Designing a minibinder against a Cytophagia plasmid stabilization system protein

The target is a plasmid stabilization system protein from Cytophagia.

Target sequence: MTKRATSSYSSIREYISNRFGETVARAFEQRVVDFLDLLENFPEIGSMEVPEKQIQGFQITKQTRVFYRIKGERIIILVFFDVRQDPKRKPK

Starting binder: QSEESRIAFFYYQLDIADEQLEELGVDPDSDEVKDSLYDFLLKEASKKSGKEGTLATVYEVYVGDSDEEIEKLISKFVKKFVKAQQ

Nothing here has been assayed: the structures and all effects on binding are a model's predictions.

1. What happens when Y12E puts an acid in the binder's first helix? Predicted binding is weaker, so the starting binder remains the working design. Tyr12 rests against the target's Lys53, Ile55 and Arg69, and glutamate may be a poor substitute for its broad ring. The mutant cannot be placed reliably on the target, so its contacts are unknown.

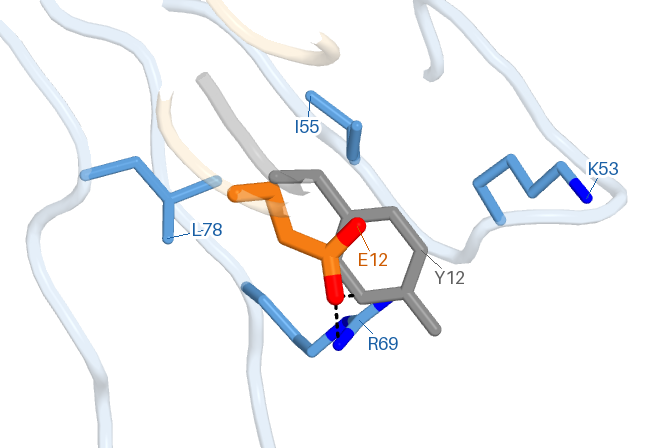
Y12E beside target Lys53, Ile55, Arg69 and Leu78, with the old side chain gray, the new one orange and the target's residues blue. In every panel, a dashed line is a polar contact in that particular model; the description keeps to bonds found in a majority of the models.

2. How does E4N+K34Q+L37V fare? The modelled interface improves, and this mutant becomes the working design. In the first helix, Asn4 still touches target Phe67, giving up a salt bridge to Arg65 but escaping the like charge of Glu49. In the second, Gln34 and Val37 only graze the target. Binder Asp15 and Glu19 also gain salt bridges to target Arg69, and Glu19 to Lys71. Relieving repulsion may help, but no swap is tested alone.

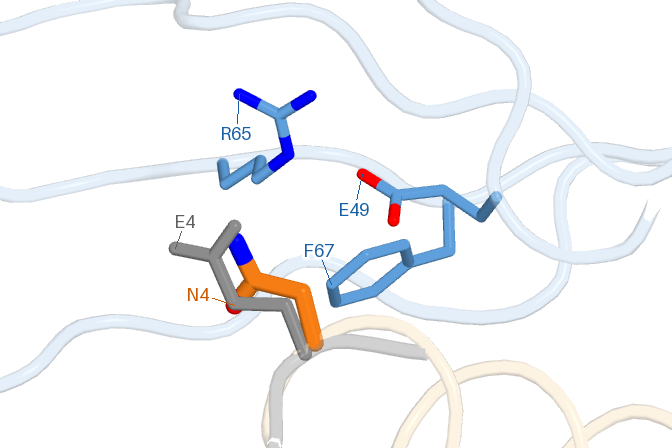
E4N with target Glu49, Arg65 and Phe67.

3. What does P28T do in the loop after the first helix? Predicted affinity increases greatly, and the swap is kept. Pro28 has no lasting partner, whereas threonine, which carries a hydroxyl, hydrogen-bonds to target Lys3. The binder also shifts: its Glu22 and Asp29 pair with Lys3 and its Ser5 gains a hydrogen bond to target Glu49, while its Glu3 and Asp15 lose salt bridges. The benefit may come from this whole rearrangement.

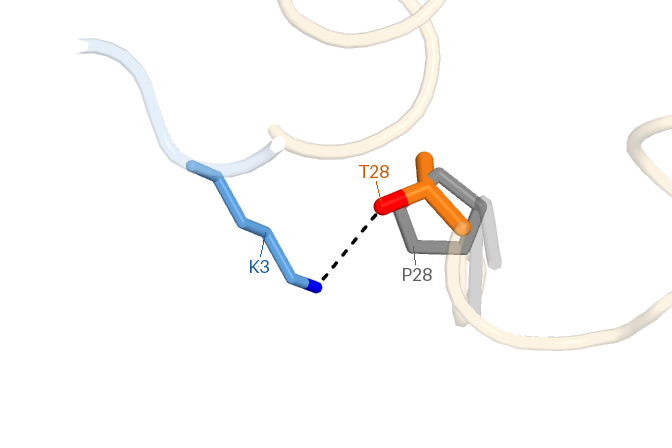
P28T near target Lys3, with the old binder laid onto the new pose.

4. And if D67W places an aromatic ring in the fourth helix? The swap is predicted to impair binding and is dropped. Asp67 forms salt bridges with the target's Lys53, Arg69 and Lys71, while tryptophan merely leans on Lys53. This basic patch seems to prefer an opposite charge to bulk.

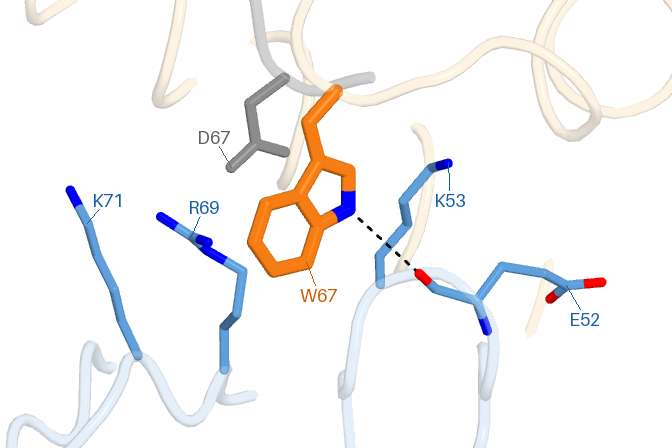
D67W among target Glu52, Lys53, Arg69 and Lys71.

5. What comes of E3S, near the start of the first helix? Predicted binding is about the same, and the working design stands. Glu3 lies against target Pro91, which the shorter serine hardly reaches. Binder Asp15 gains contacts with target Thr2 and Arg4, including a salt bridge to the latter, with no net benefit.

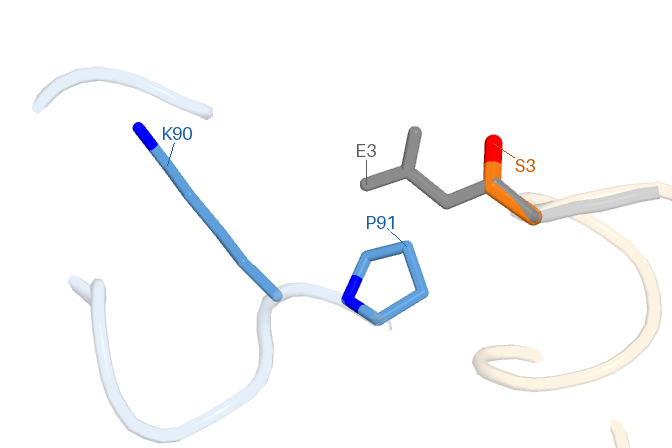
E3S beside target Lys90 and Pro91.

6. How does Y11L, in the middle of that helix, compare? The modelled interface deteriorates sharply, so tyrosine stays. Tyr11 spans the target's Arg4, Val79 and Phe81; leucine keeps Val79 and reaches Phe67 but loses the others. Hydrophobicity alone appears insufficient where a long, flat ring can meet both an arginine and a phenylalanine.

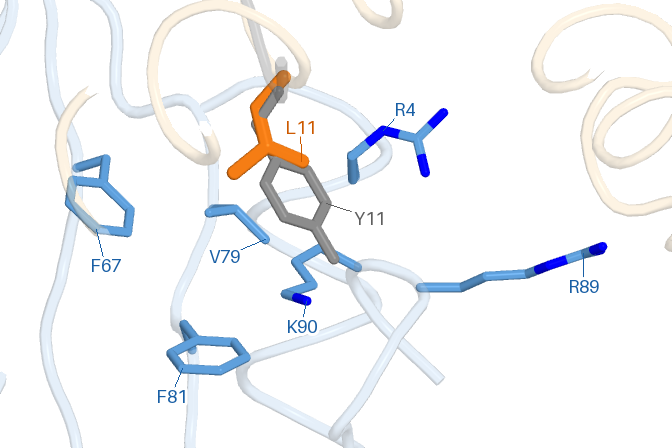
Y11L with surrounding target residues, including Arg4, Phe67, Val79 and Phe81.

7. What would you expect of L14D, a turn further along? Predicted binding is much weaker, and the swap is discarded. Leu14 nestles against target Arg4, and although an acid might pair with arginine, the mutant has no dependable placement to show this. Aspartate's short reach, scant nonpolar surface and low helix propensity are all possible causes.

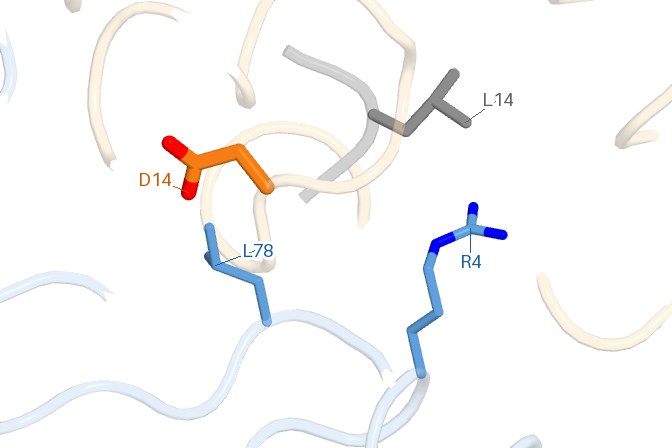
L14D near target Arg4 and Leu78, with the mutant laid onto the earlier design's pose.

8. What is the effect of E3P? Predicted affinity is essentially unchanged, and Glu3 is retained. Proline touches target Pro91 just as glutamate does. A helix's first turn generally accepts proline, and the charge here seems dispensable, as it does with serine.

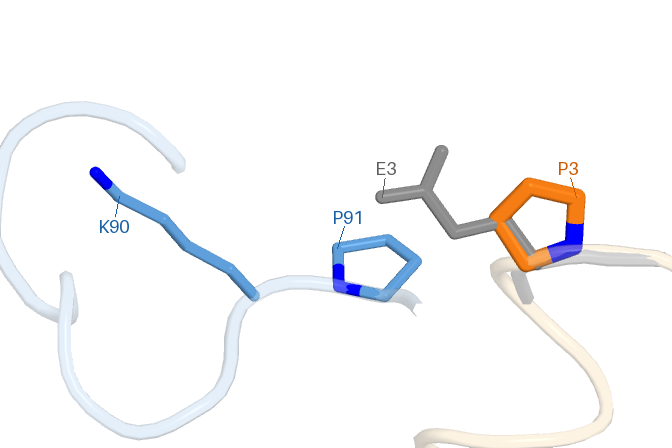
E3P next to target Lys90 and Pro91.

9. Where does L14E+D18E, both in the first helix, lead? The modelled interface is no better or worse, so neither swap is adopted. Glu14 trades leucine's packing against target Arg4 for a salt bridge, and Glu18 preserves the bridge that Asp18 makes to that arginine. Glutamate is longer and more at home in a helix than aspartate, which may explain the contrast with L14D, though the second swap could contribute.

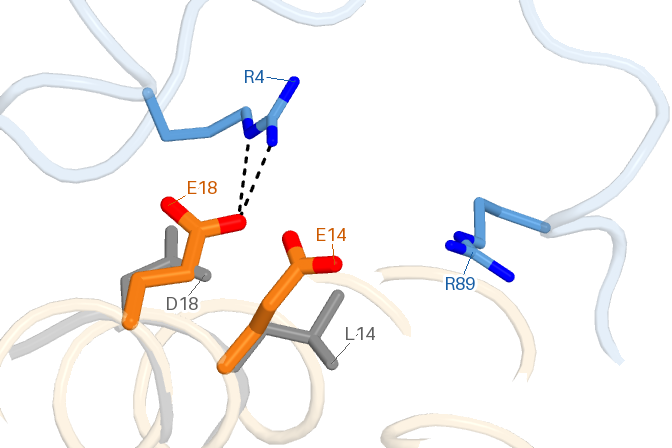
L14E+D18E with target Arg4 and Arg89.

10. What about L14A+T54V+V63A? Predicted affinity decreases, and the mutant is set aside. Ala14 still meets target Arg4, and Val54, in a loop, makes fuller contact with target Lys92. In the third helix, however, Ala63 only brushes target Glu52, against which valine sits snugly. Trimming side chains may cost useful packing, but the swaps' effects cannot be separated.

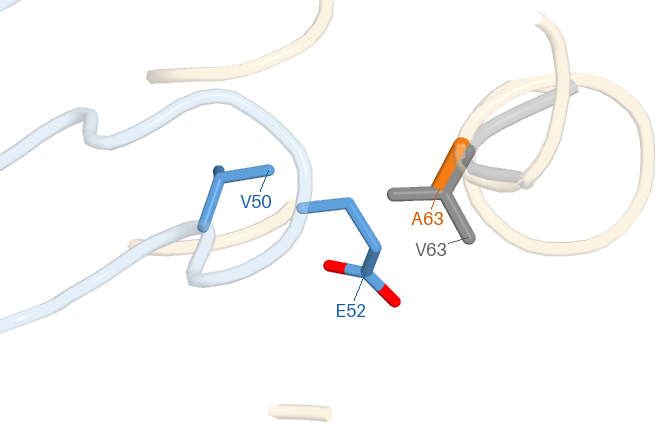
V63A beside target Val50 and Glu52.

11. How does the interface respond to Y11R? This swap is predicted to impair binding severely and is not kept. Arg11 holds on to target Val79 and hydrogen-bonds to the backbone of Lys92, but it loses Phe81 and brings a positive charge close to target Arg4. As with leucine, losing the ring is a likely cause, here perhaps compounded by repulsion.

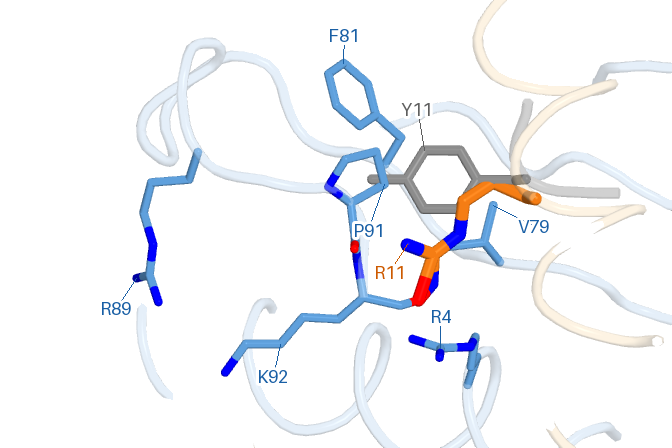
Y11R among target residues including Arg4, Val79, Phe81 and Lys92.

12. What follows from D15E+Y38E? Predicted binding is stronger, and both swaps join the working design. In the first helix, the longer Glu15 keeps contact with target Leu78 and also reaches Thr2. In the second, Glu38 forms a salt bridge with target Lys88, where tyrosine has no stable partner. Binder Asp27 now pairs with target Lys3 as Thr28 lets go of it. Either swap, or both, could account for the gain.

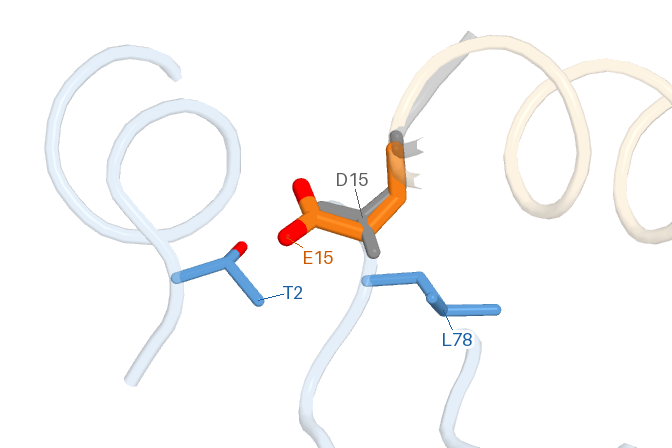
D15E with target Thr2 and Leu78.

13. How does Y12E+D35K+D65L turn out? The modelled interface deteriorates, leaving the working design as it is. Glu12 touches target Ile55 and forms a salt bridge with Arg69, but loses Lys53, and binder Tyr11 comes away from target Phe81. Lys35, in the second helix, has no regular partner, while Leu65 keeps its loop's backbone hydrogen bond to target Lys53. Given the first mutant, Y12E is the likeliest cause.

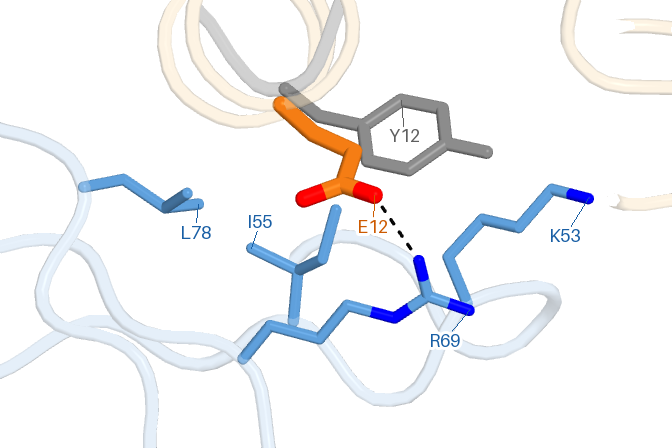
Y12E with target Lys53, Ile55, Arg69 and Leu78.

14. And Y12E+I16V? Predicted affinity decreases steeply, and neither swap is carried forward. Glu12 again pairs with target Arg69 and loses Lys53, this time touching Leu78 as well as Ile55. Binder position 16, in the same helix, has no persistent target contact before or after, so the contacts do not explain why this drop is so large.

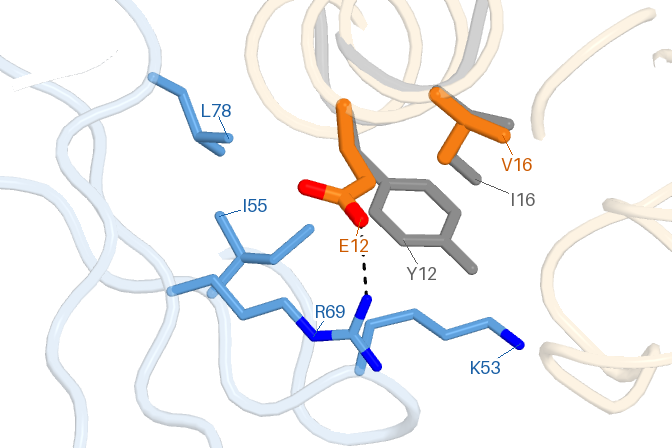
Y12E+I16V near target Lys53, Ile55, Arg69 and Leu78.

15. What does F9L+Y12E+D65L bring? Predicted binding is weaker, and the mutant is passed over. The first helix's Phe9 and Tyr12 both lie against target Lys53, and neither replacement does, although Leu9 retains target Val50 and Glu12 bridges to Arg69. Leu65 preserves the backbone hydrogen bond, but binder Tyr11 and Tyr59 lose target Phe81 and Val50, respectively. Reduced aromatic packing is a plausible cause, with F9L's share unknown.

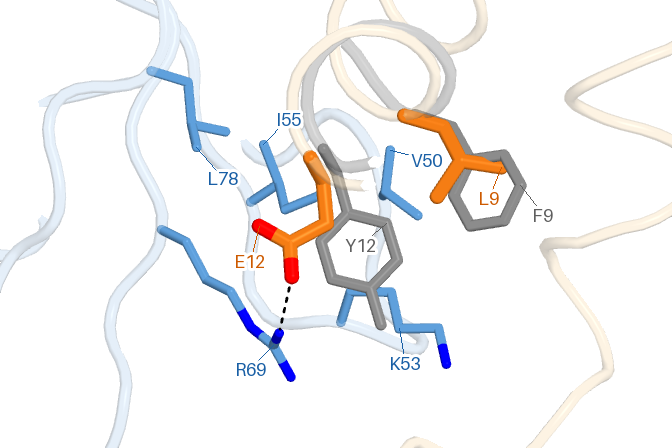
F9L+Y12E beside target Val50, Lys53, Ile55, Arg69 and Leu78.

16. What happens with E15P? The swap is predicted to impair binding, so glutamate remains. Proline keeps target Thr2 but loses Leu78, and binder Tyr11 parts from target Arg4 and Phe81. Within a helix, proline cannot donate the usual backbone hydrogen bond, so it may distort the main binding surface.

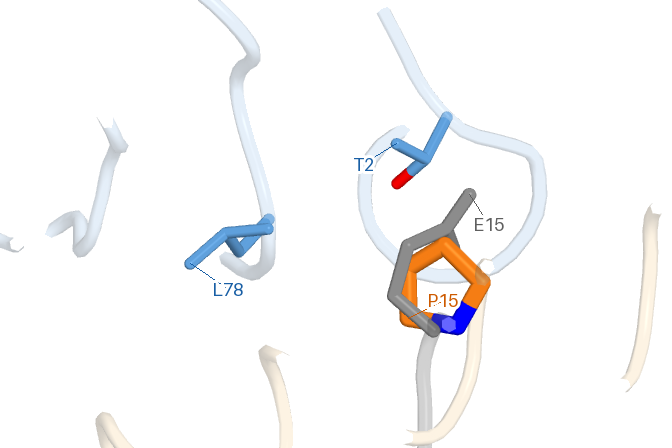
E15P next to target Thr2 and Leu78.

The best design is the twelfth mutant, carrying E4N+D15E+P28T+K34Q+L37V+Y38E. Its predicted binding is much stronger than the starting binder's, and its interface is modelled with confidence.

Final binder: QSENSRIAFFYYQLEIADEQLEELGVDTDSDEVQDSVEDFLLKEASKKSGKEGTLATVYEVYVGDSDEEIEKLISKFVKKFVKAQQ

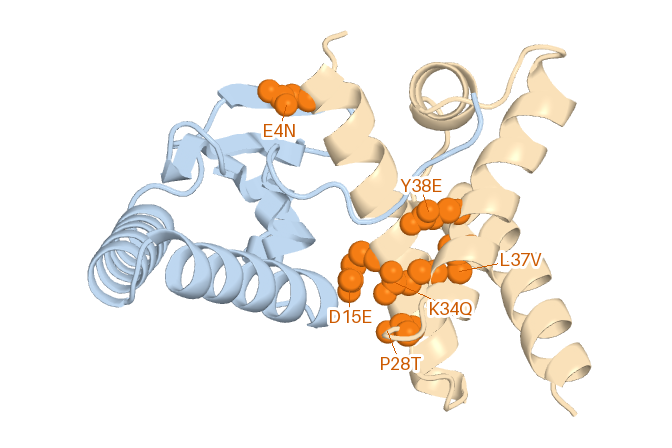
The whole final complex, with the target pale blue, the binder pale orange and the side chains that differ from the start as orange spheres.

What, then, does this target want? The predictions favor a first helix laid across its strands, with binder Asn4, Ile7 and Ala8 on target Phe67, and Phe9 on Val50 and Lys53. Tyrosine is preferred to every replacement tried at binder positions 11 and 12, the former covering target Arg4, Val79 and Phe81, the latter Lys53, Ile55 and Arg69. Position 14 suits a longer side chain against target Arg4: leucine, or glutamate alongside D18E.

Around this core, the predictions favor threonine over proline at binder position 28, and acids facing the target's basic residues: Asp18 at Arg4; Glu22, Asp27 and Asp29 at Lys3; Glu38 at Lys88; and Asp67 at Lys53 and Arg69. Binder position 3 is tolerant. They argue against giving up either central tyrosine, placing aspartate at 14 or proline at 15, and exchanging the charge at 67 for bulk. Less certainly, they also disfavor an acid at position 4, beside target Glu49.